# Side-chain recognition between a minibinder and YgiN

Target, the quinol monooxygenase YgiN from Pseudomonadota: MDQEVKLVVLIDVQAGKAEQQIRLFNNLKPLVLEEEGCFEYELHRVTDNEDQLVLTERWSSEAAWKAHHETPHMKEASKLTPSFRAGPTKVLRLDLV

Starting minibinder, 92 residues: MSRRELKRLLRRLMRKYKRLAKKAKDPKKKKQYIWEFIIAHKALREILLEEIEEKGGGGPGAKKVRKEVKEIDKAWDEVYDLFLDDIMQISQ

Structure prediction before any mutation:
């Protein structure tokens, strides 16, 4: 039995390139929300850091989260994100206490 | 360094880091090698897209360069699928 997956993703962008990340997210969001098992997919600015974004995600299962990364839209996005990100994302997988 | 030489170097780096990622036993080094592959692919892809733009986007010369983009994106897809669990941690 799979449990829900809750994620916080820390995204550092190159100086002045947050808008590229935001535009990509806006194009992805409607597709991601249609994926089986997607409960939450939201991008946030960090109030005091214009070059840091936080993505929150919630998935019905680990299988749904893995399938999300197998979609054509995520594979295509993965080719673009290195152009405006400052490094790898940091993914925090959360357990409810 | 000429464009052709740079493209050849970046293709070699993509192959090198795919090989190193497959051999890596340390998860931190494995993620590092995958990241280096990603950077080499990004650099090469940018060069090819610039070349397409220079050729007017639709000409026969651009068609050849678009084939090169498809080839390196196929190599990316192979790495993506092979290392999906690591990619899920470094490329959201």
């Amino acid at each position: 039995m799979d449990q829900e997956v809750k994620l916080v993703v820390l995204i550092d962008v190159q100086a002045g390139k947050a808008e590229q990340q935001i535009r990509l997210f806006n194009n992805l969001k409607p597709l991601v929300l249609e994926e089986e098992g997607c409960f939450e997919y939201e991008l946030h600015r960090v109030t005091d850091n214009e070059d840091q974004l936080v993505l929150t995600e919630r998935w019905s299962s680990e299988a749904a989260w893995k399938a999300h990364h197998e979609t054509p839209h995520m594979k295509e996005a993965s080719k673009l994100t290195p152009s405006f990100r400052a490094g790898p994302t940091k993914v925090l997988r959360l357990d409810l206490v | 360094m000429s464009r052709r030489e740079l493209k050849r170097l970046l293709r070699r780096l993509m192959r090198k880091y795919k090989r190193l990622a497959k051999k890596a036993k340390d998860p931190k080094k494995k993620k590092q090698y995958i990241w280096e592959f990603i950077i080499a692919h990004k650099a090469l892809r940018e060069i090819l897209l610039e070349e397409i733009e220079e050729k007017g986007g639709g000409g026969p010369g651009a068609k050849k360069v678009r084939k090169e983009v498809k080839e390196i994106d196929k190599a990316w897809d192979e790495v993506y699928d092979l290392f999906l669990d690591d990619i899920m941690q470094i490329s959201q």

The site comprised a helical stretch of the target from Trp65 to Ser83, the loop from Arg85 to Thr89, and strand residues including Val9 and Val91. The binder's third helix lay along the helical stretch, its second helix met target Pro82, and its C-terminus reached the strands. All structures and binding effects described here came from computation rather than measurement.

Each trial mutated the parent sequence, meaning the best design up to that point, and only improvements were carried forward.

## The surface around target Ser78 and Pro82

Relative to the starting sequence, I39K+W76F made the predicted interaction much stronger, and both mutations were kept. Binder Phe76 rested against target Ser78 and Lys79 as tryptophan had, without the hydrogen bond to Ser78. Binder Lys39 grazed target Pro82, whereas isoleucine had made no lasting contact. Elsewhere, binder Trp35 gained packing against target Pro82 and Arg85. Neither mutation could be credited alone.

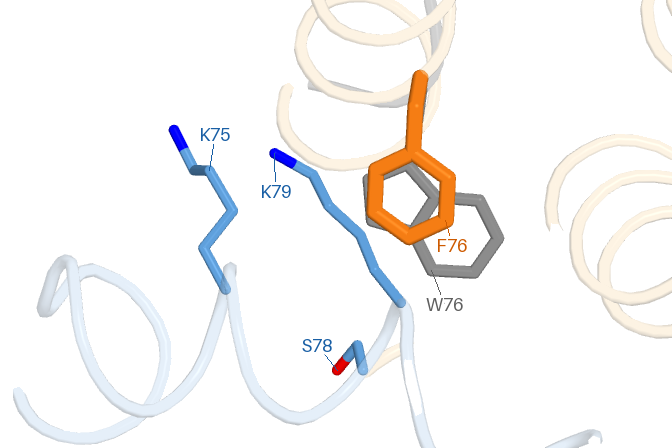
W76F beside target Lys75, Ser78 and Lys79, with the old side chain gray, the new one orange and target residues blue. The close-ups each come from a single predicted structure, whose polar contacts are dashed; the text follows the consensus of the predictions, so the two can differ.

I38M reinforced the modelled interaction and joined the parent sequence. Isoleucine had packed against target Pro82 alone, while methionine also reached Ser78, perhaps because its longer, flexible chain followed the surface better.

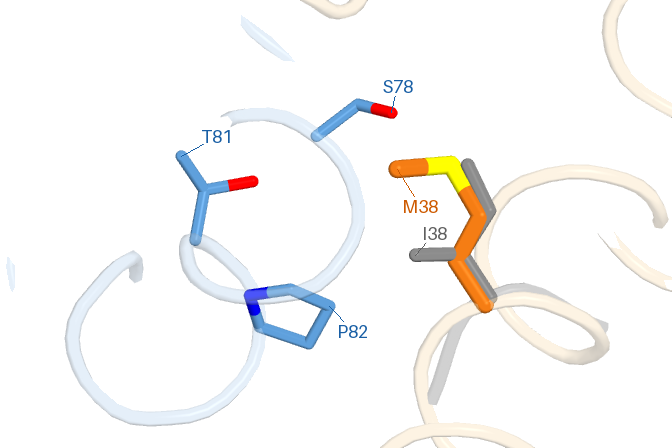
I38M with target Ser78, Thr81 and Pro82.

Carrying K39Y, the binder was predicted to bind less readily. Both side chains only brushed target Pro82, so the contacts did not explain the loss.

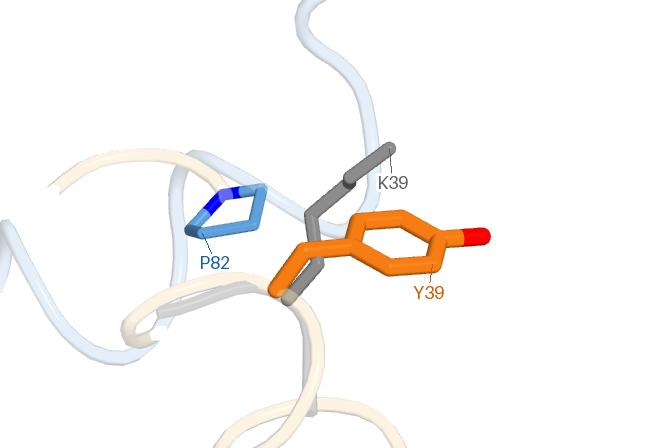
K39Y beside target Pro82.

## The binder's third helix and tail

For Q92N, computed binding was on a par with the parent sequence. The shorter amide gave up packing against target Val91, retained contacts with Val9 and His69, and added a hydrogen bond to Thr89, apparently an even exchange.

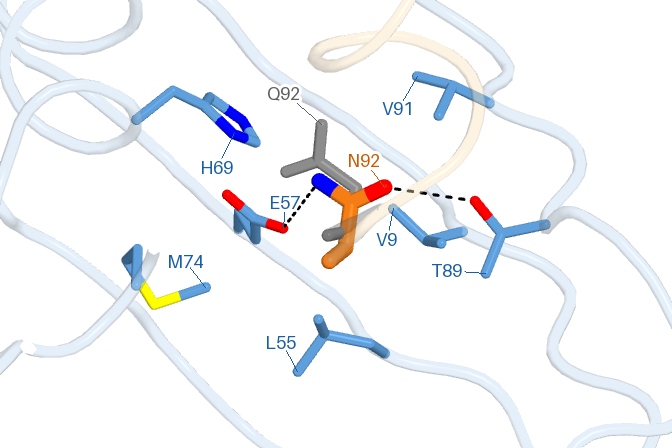
Q92N among target Val9, His69, Thr89 and Val91.

Once D77Q was made, the binder was expected to grip more loosely. Aspartate had formed a salt bridge with target Lys79, while neutral glutamine merely lay against Lys75. The ion pair was probably worth more than relief from the like charge of nearby target Glu76.

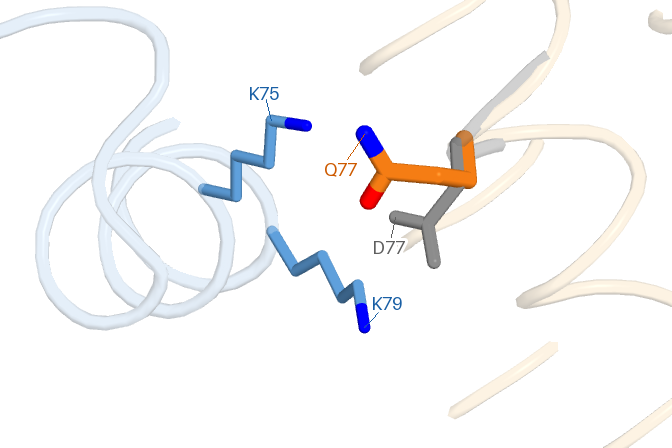
D77Q with target Lys75 and Lys79.

Compared with the parent sequence, M88H made the predicted interaction much weaker. Methionine had nestled against target Trp65, Lys66 and His69, but histidine retained only Lys66, and the binder shifted. A rigid, polar ring seemed a poor substitute for a pliable nonpolar chain.

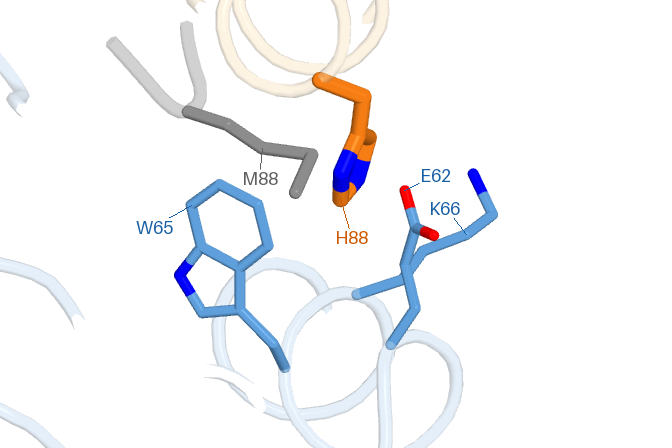
M88H near target Glu62, Trp65 and Lys66, with the old binder laid onto the new pose.

D73R severely undermined the modelled interaction. Aspartate had sat against target Lys79, whereas arginine hydrogen-bonded to the backbone of target Glu34 in a different binding arrangement. A positive charge beside Lys79 may have disfavored the original one.

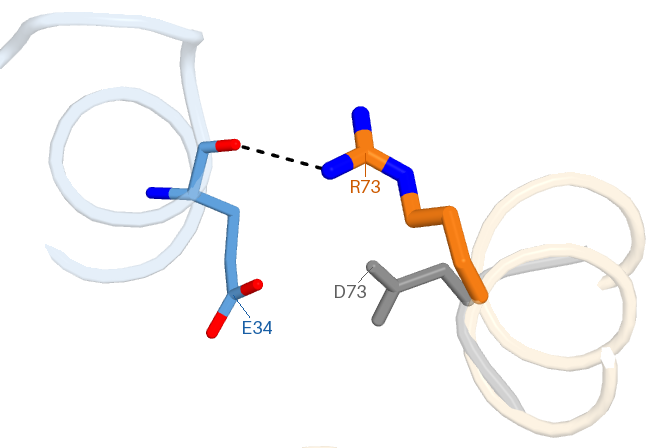
D73R near target Glu34, with the old binder superimposed on the new pose.

With Q92R, the binder was predicted to engage the target less readily. Arginine left target Val9 and Val91 for Leu55 and a salt bridge with Glu57, but the backbone hydrogen bond between binder Ile90 and target Thr89 disappeared. Accommodating the long side chain probably cost more than the ion pair returned.

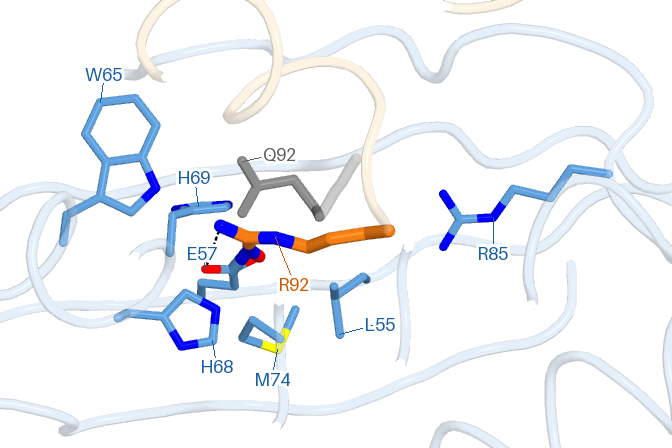
Q92R among target Leu55, Glu57, His69 and Arg85.

## The ends of the target's helical stretch

The K42Y+F76H variant matched the parent sequence in computed binding. Binder Tyr42 covered target Pro82 and Ser83 as lysine had, while binder His76 stayed against target Lys79 and traded packing for a hydrogen bond at Ser78. Offsetting effects could not be excluded.

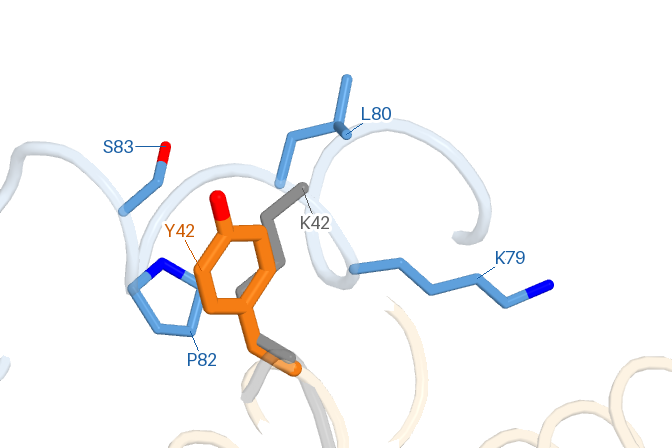
K42Y with target Lys79, Leu80, Pro82 and Ser83.

After M88Y, the expected grip was looser than that of the parent sequence. Tyrosine preserved methionine's contacts with target Trp65, Lys66 and His69, but Lys66 lost its packing with binder Leu84 and its salt bridge with binder Asp85. The bulky ring apparently fitted at its neighbors' expense.

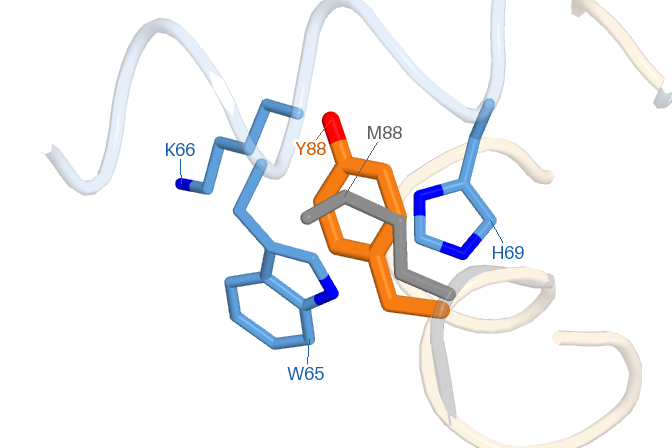
M88Y against target Trp65, Lys66 and His69.

Relative to the parent sequence, K42A made the predicted interaction stronger and was carried forward. Alanine still touched target Pro82, though it no longer reached Ser83. Removing a flexible cation near target Lys79 may have helped, but the contacts alone did not account for the gain.

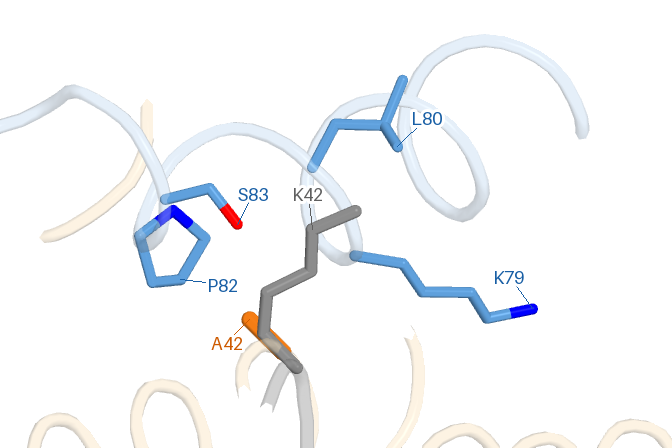
K42A with target Lys79, Leu80, Pro82 and Ser83.

## Target Thr89 and the face from His69 to Lys79

Owing to I90N, the modelled interaction was undermined. Isoleucine had packed against target Pro88 and paired its backbone with Thr89. Asparagine held neither contact, and the binder moved, suggesting that a nonpolar side chain helped to seat the backbone.

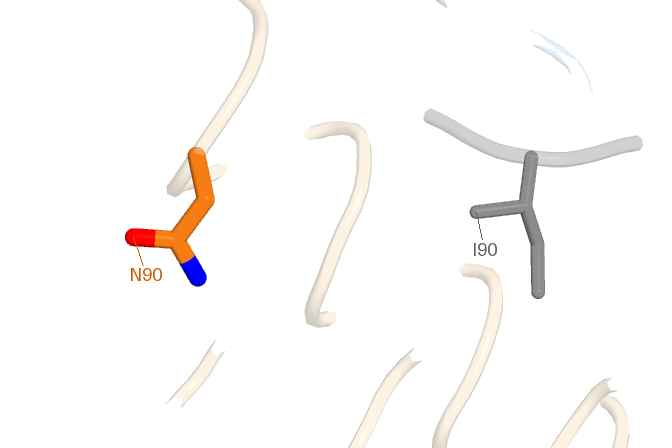
I90N, with the old binder laid onto the new pose and no target residue near enough to draw.

Bearing Y80D, the binder was predicted to bind far less readily. Tyrosine had spanned target His69, Lys75 and Ser78 and hydrogen-bonded to the His69 backbone. Aspartate scarcely reached His69 and Ser78, presumably leaving uncovered a surface that suited a broad ring.

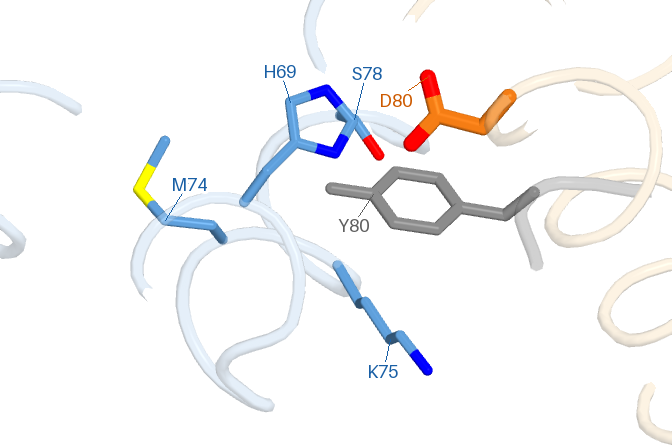
Y80D among target His69, Met74, Lys75 and Ser78.

For I90M, the computed result was parity with the parent sequence. Methionine preserved both the packing against target Pro88 and the backbone pairing with Thr89. Together with the asparagine result, this suggested that nonpolar character mattered more than exact shape.

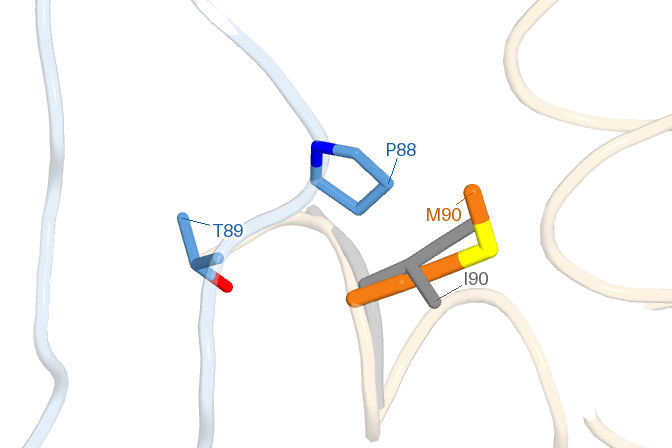
I90M beside target Pro88 and Thr89.

With D81N in place, the binder was expected to grip about as tightly as before. Its salt bridge to target Lys75 became a hydrogen bond, so a neutral polar partner appeared sufficient here.

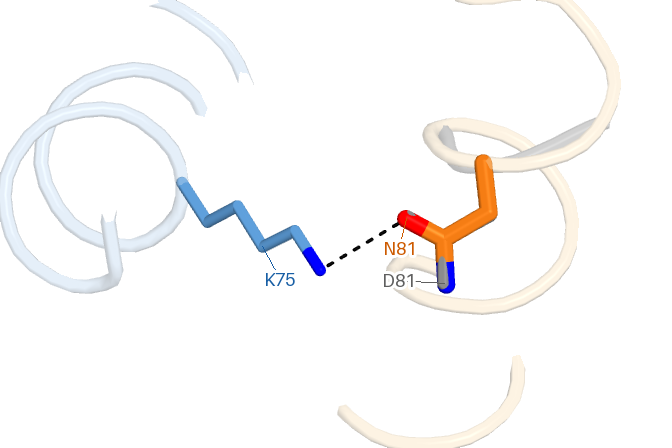
D81N beside target Lys75.

S91Y made the predicted interaction neither stronger nor weaker. Serine had hydrogen-bonded to target Ser78, and tyrosine spread across His69, Met74 and Ser78, bonding to the backbones of the latter two. Binder Met38 meanwhile lost contact with target Ser78 and Pro82, possibly cancelling the benefit.

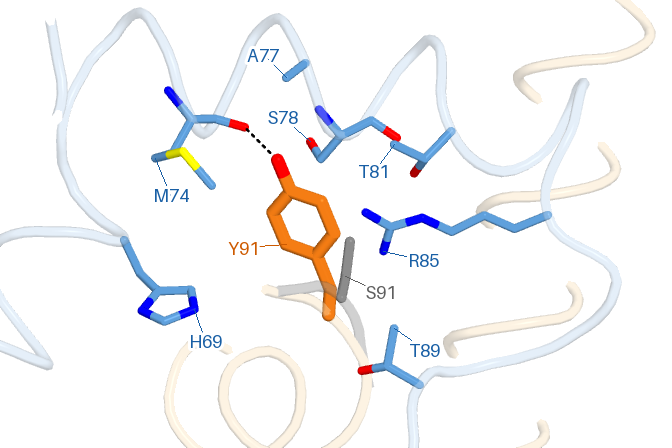
S91Y among target His69, Met74, Ser78 and Thr89.

F76Y left the modelled binding strength undisturbed. The ring still lay against target Ser78 and Lys79 and added hydrogen bonds to Ser78, while binder Met38 and Ser91 lost their contacts with that serine. The hydroxyl seemed only to redistribute interactions.

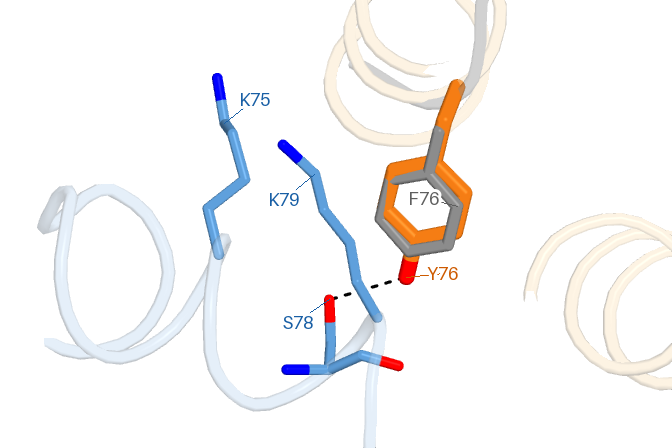
F76Y with target Lys75, Ser78 and Lys79.

## Binder positions 89 and 16

Carrying Q89E, the binder was predicted to bind as before. Glutamine had only skimmed target Trp65, Thr89 and Val91, and glutamate skimmed the latter two, probably too lightly for its charge to matter.

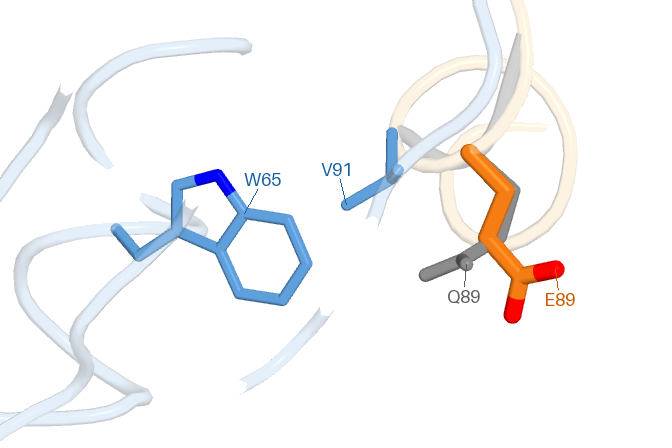
Q89E near target Trp65 and Val91.

Computed binding for K16L was level with the parent sequence. Neither side chain, on the binder's first helix, made a persistent contact with the target.

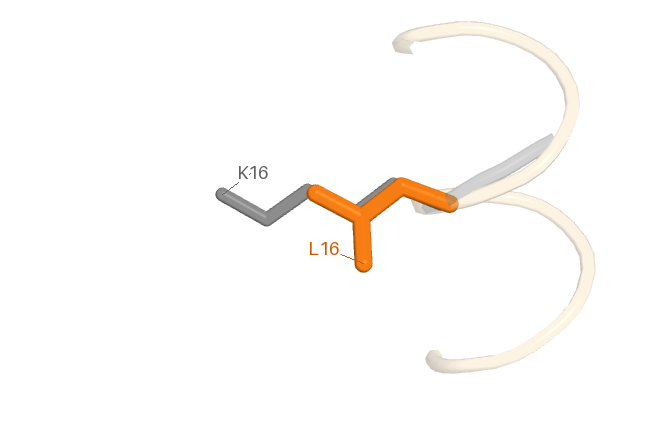
K16L, with no target residue near enough to draw.

## The interface as a whole

The best design combined I38M+I39K+K42A+W76F and was predicted to bind far more strongly than the starting minibinder.

Its sequence: MSRRELKRLLRRLMRKYKRLAKKAKDPKKKKQYIWEFMKAHAALREILLEEIEEKGGGGPGAKKVRKEVKEIDKAFDEVYDLFLDDIMQISQ

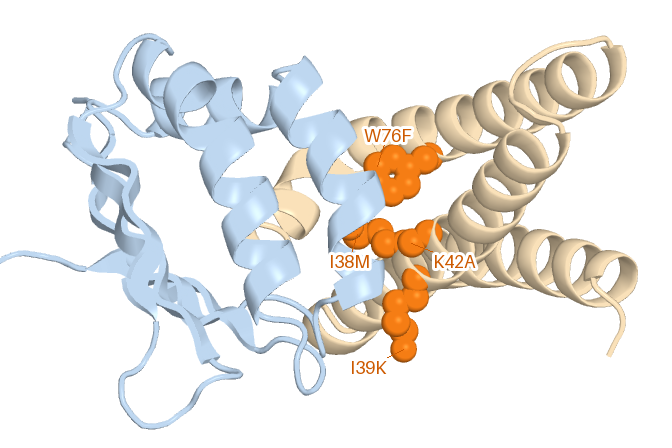
The whole final complex, with the target pale blue, the binder pale orange and side chains that differ from the start as orange spheres.

The predictions favored close packing along the target's helical stretch: binder Tyr80 across target His69, Lys75 and Ser78, binder Met88 against target Trp65, Lys66 and His69, and binder Met38 near target Ser78 and Pro82. Phenylalanine and tyrosine served alike at binder position 76, alanine was preferred to lysine at 42, and lysine to tyrosine at 39. Target Lys79 was best met by the acidic binder residues Asp73 and Asp77, whereas a neutral amide sufficed at binder position 81. Near the binder's C-terminus, the predictions favored a nonpolar residue at 90, its backbone paired with target Thr89, and an amide at 92.

They most strongly disfavored aspartate at binder position 80, histidine at 88 and arginine at 73. They also weighed against tyrosine at 88, glutamine at 77, asparagine at 90 and arginine at 92, and gave no reward for extra hydrogen bonds that came with the loss of existing packing.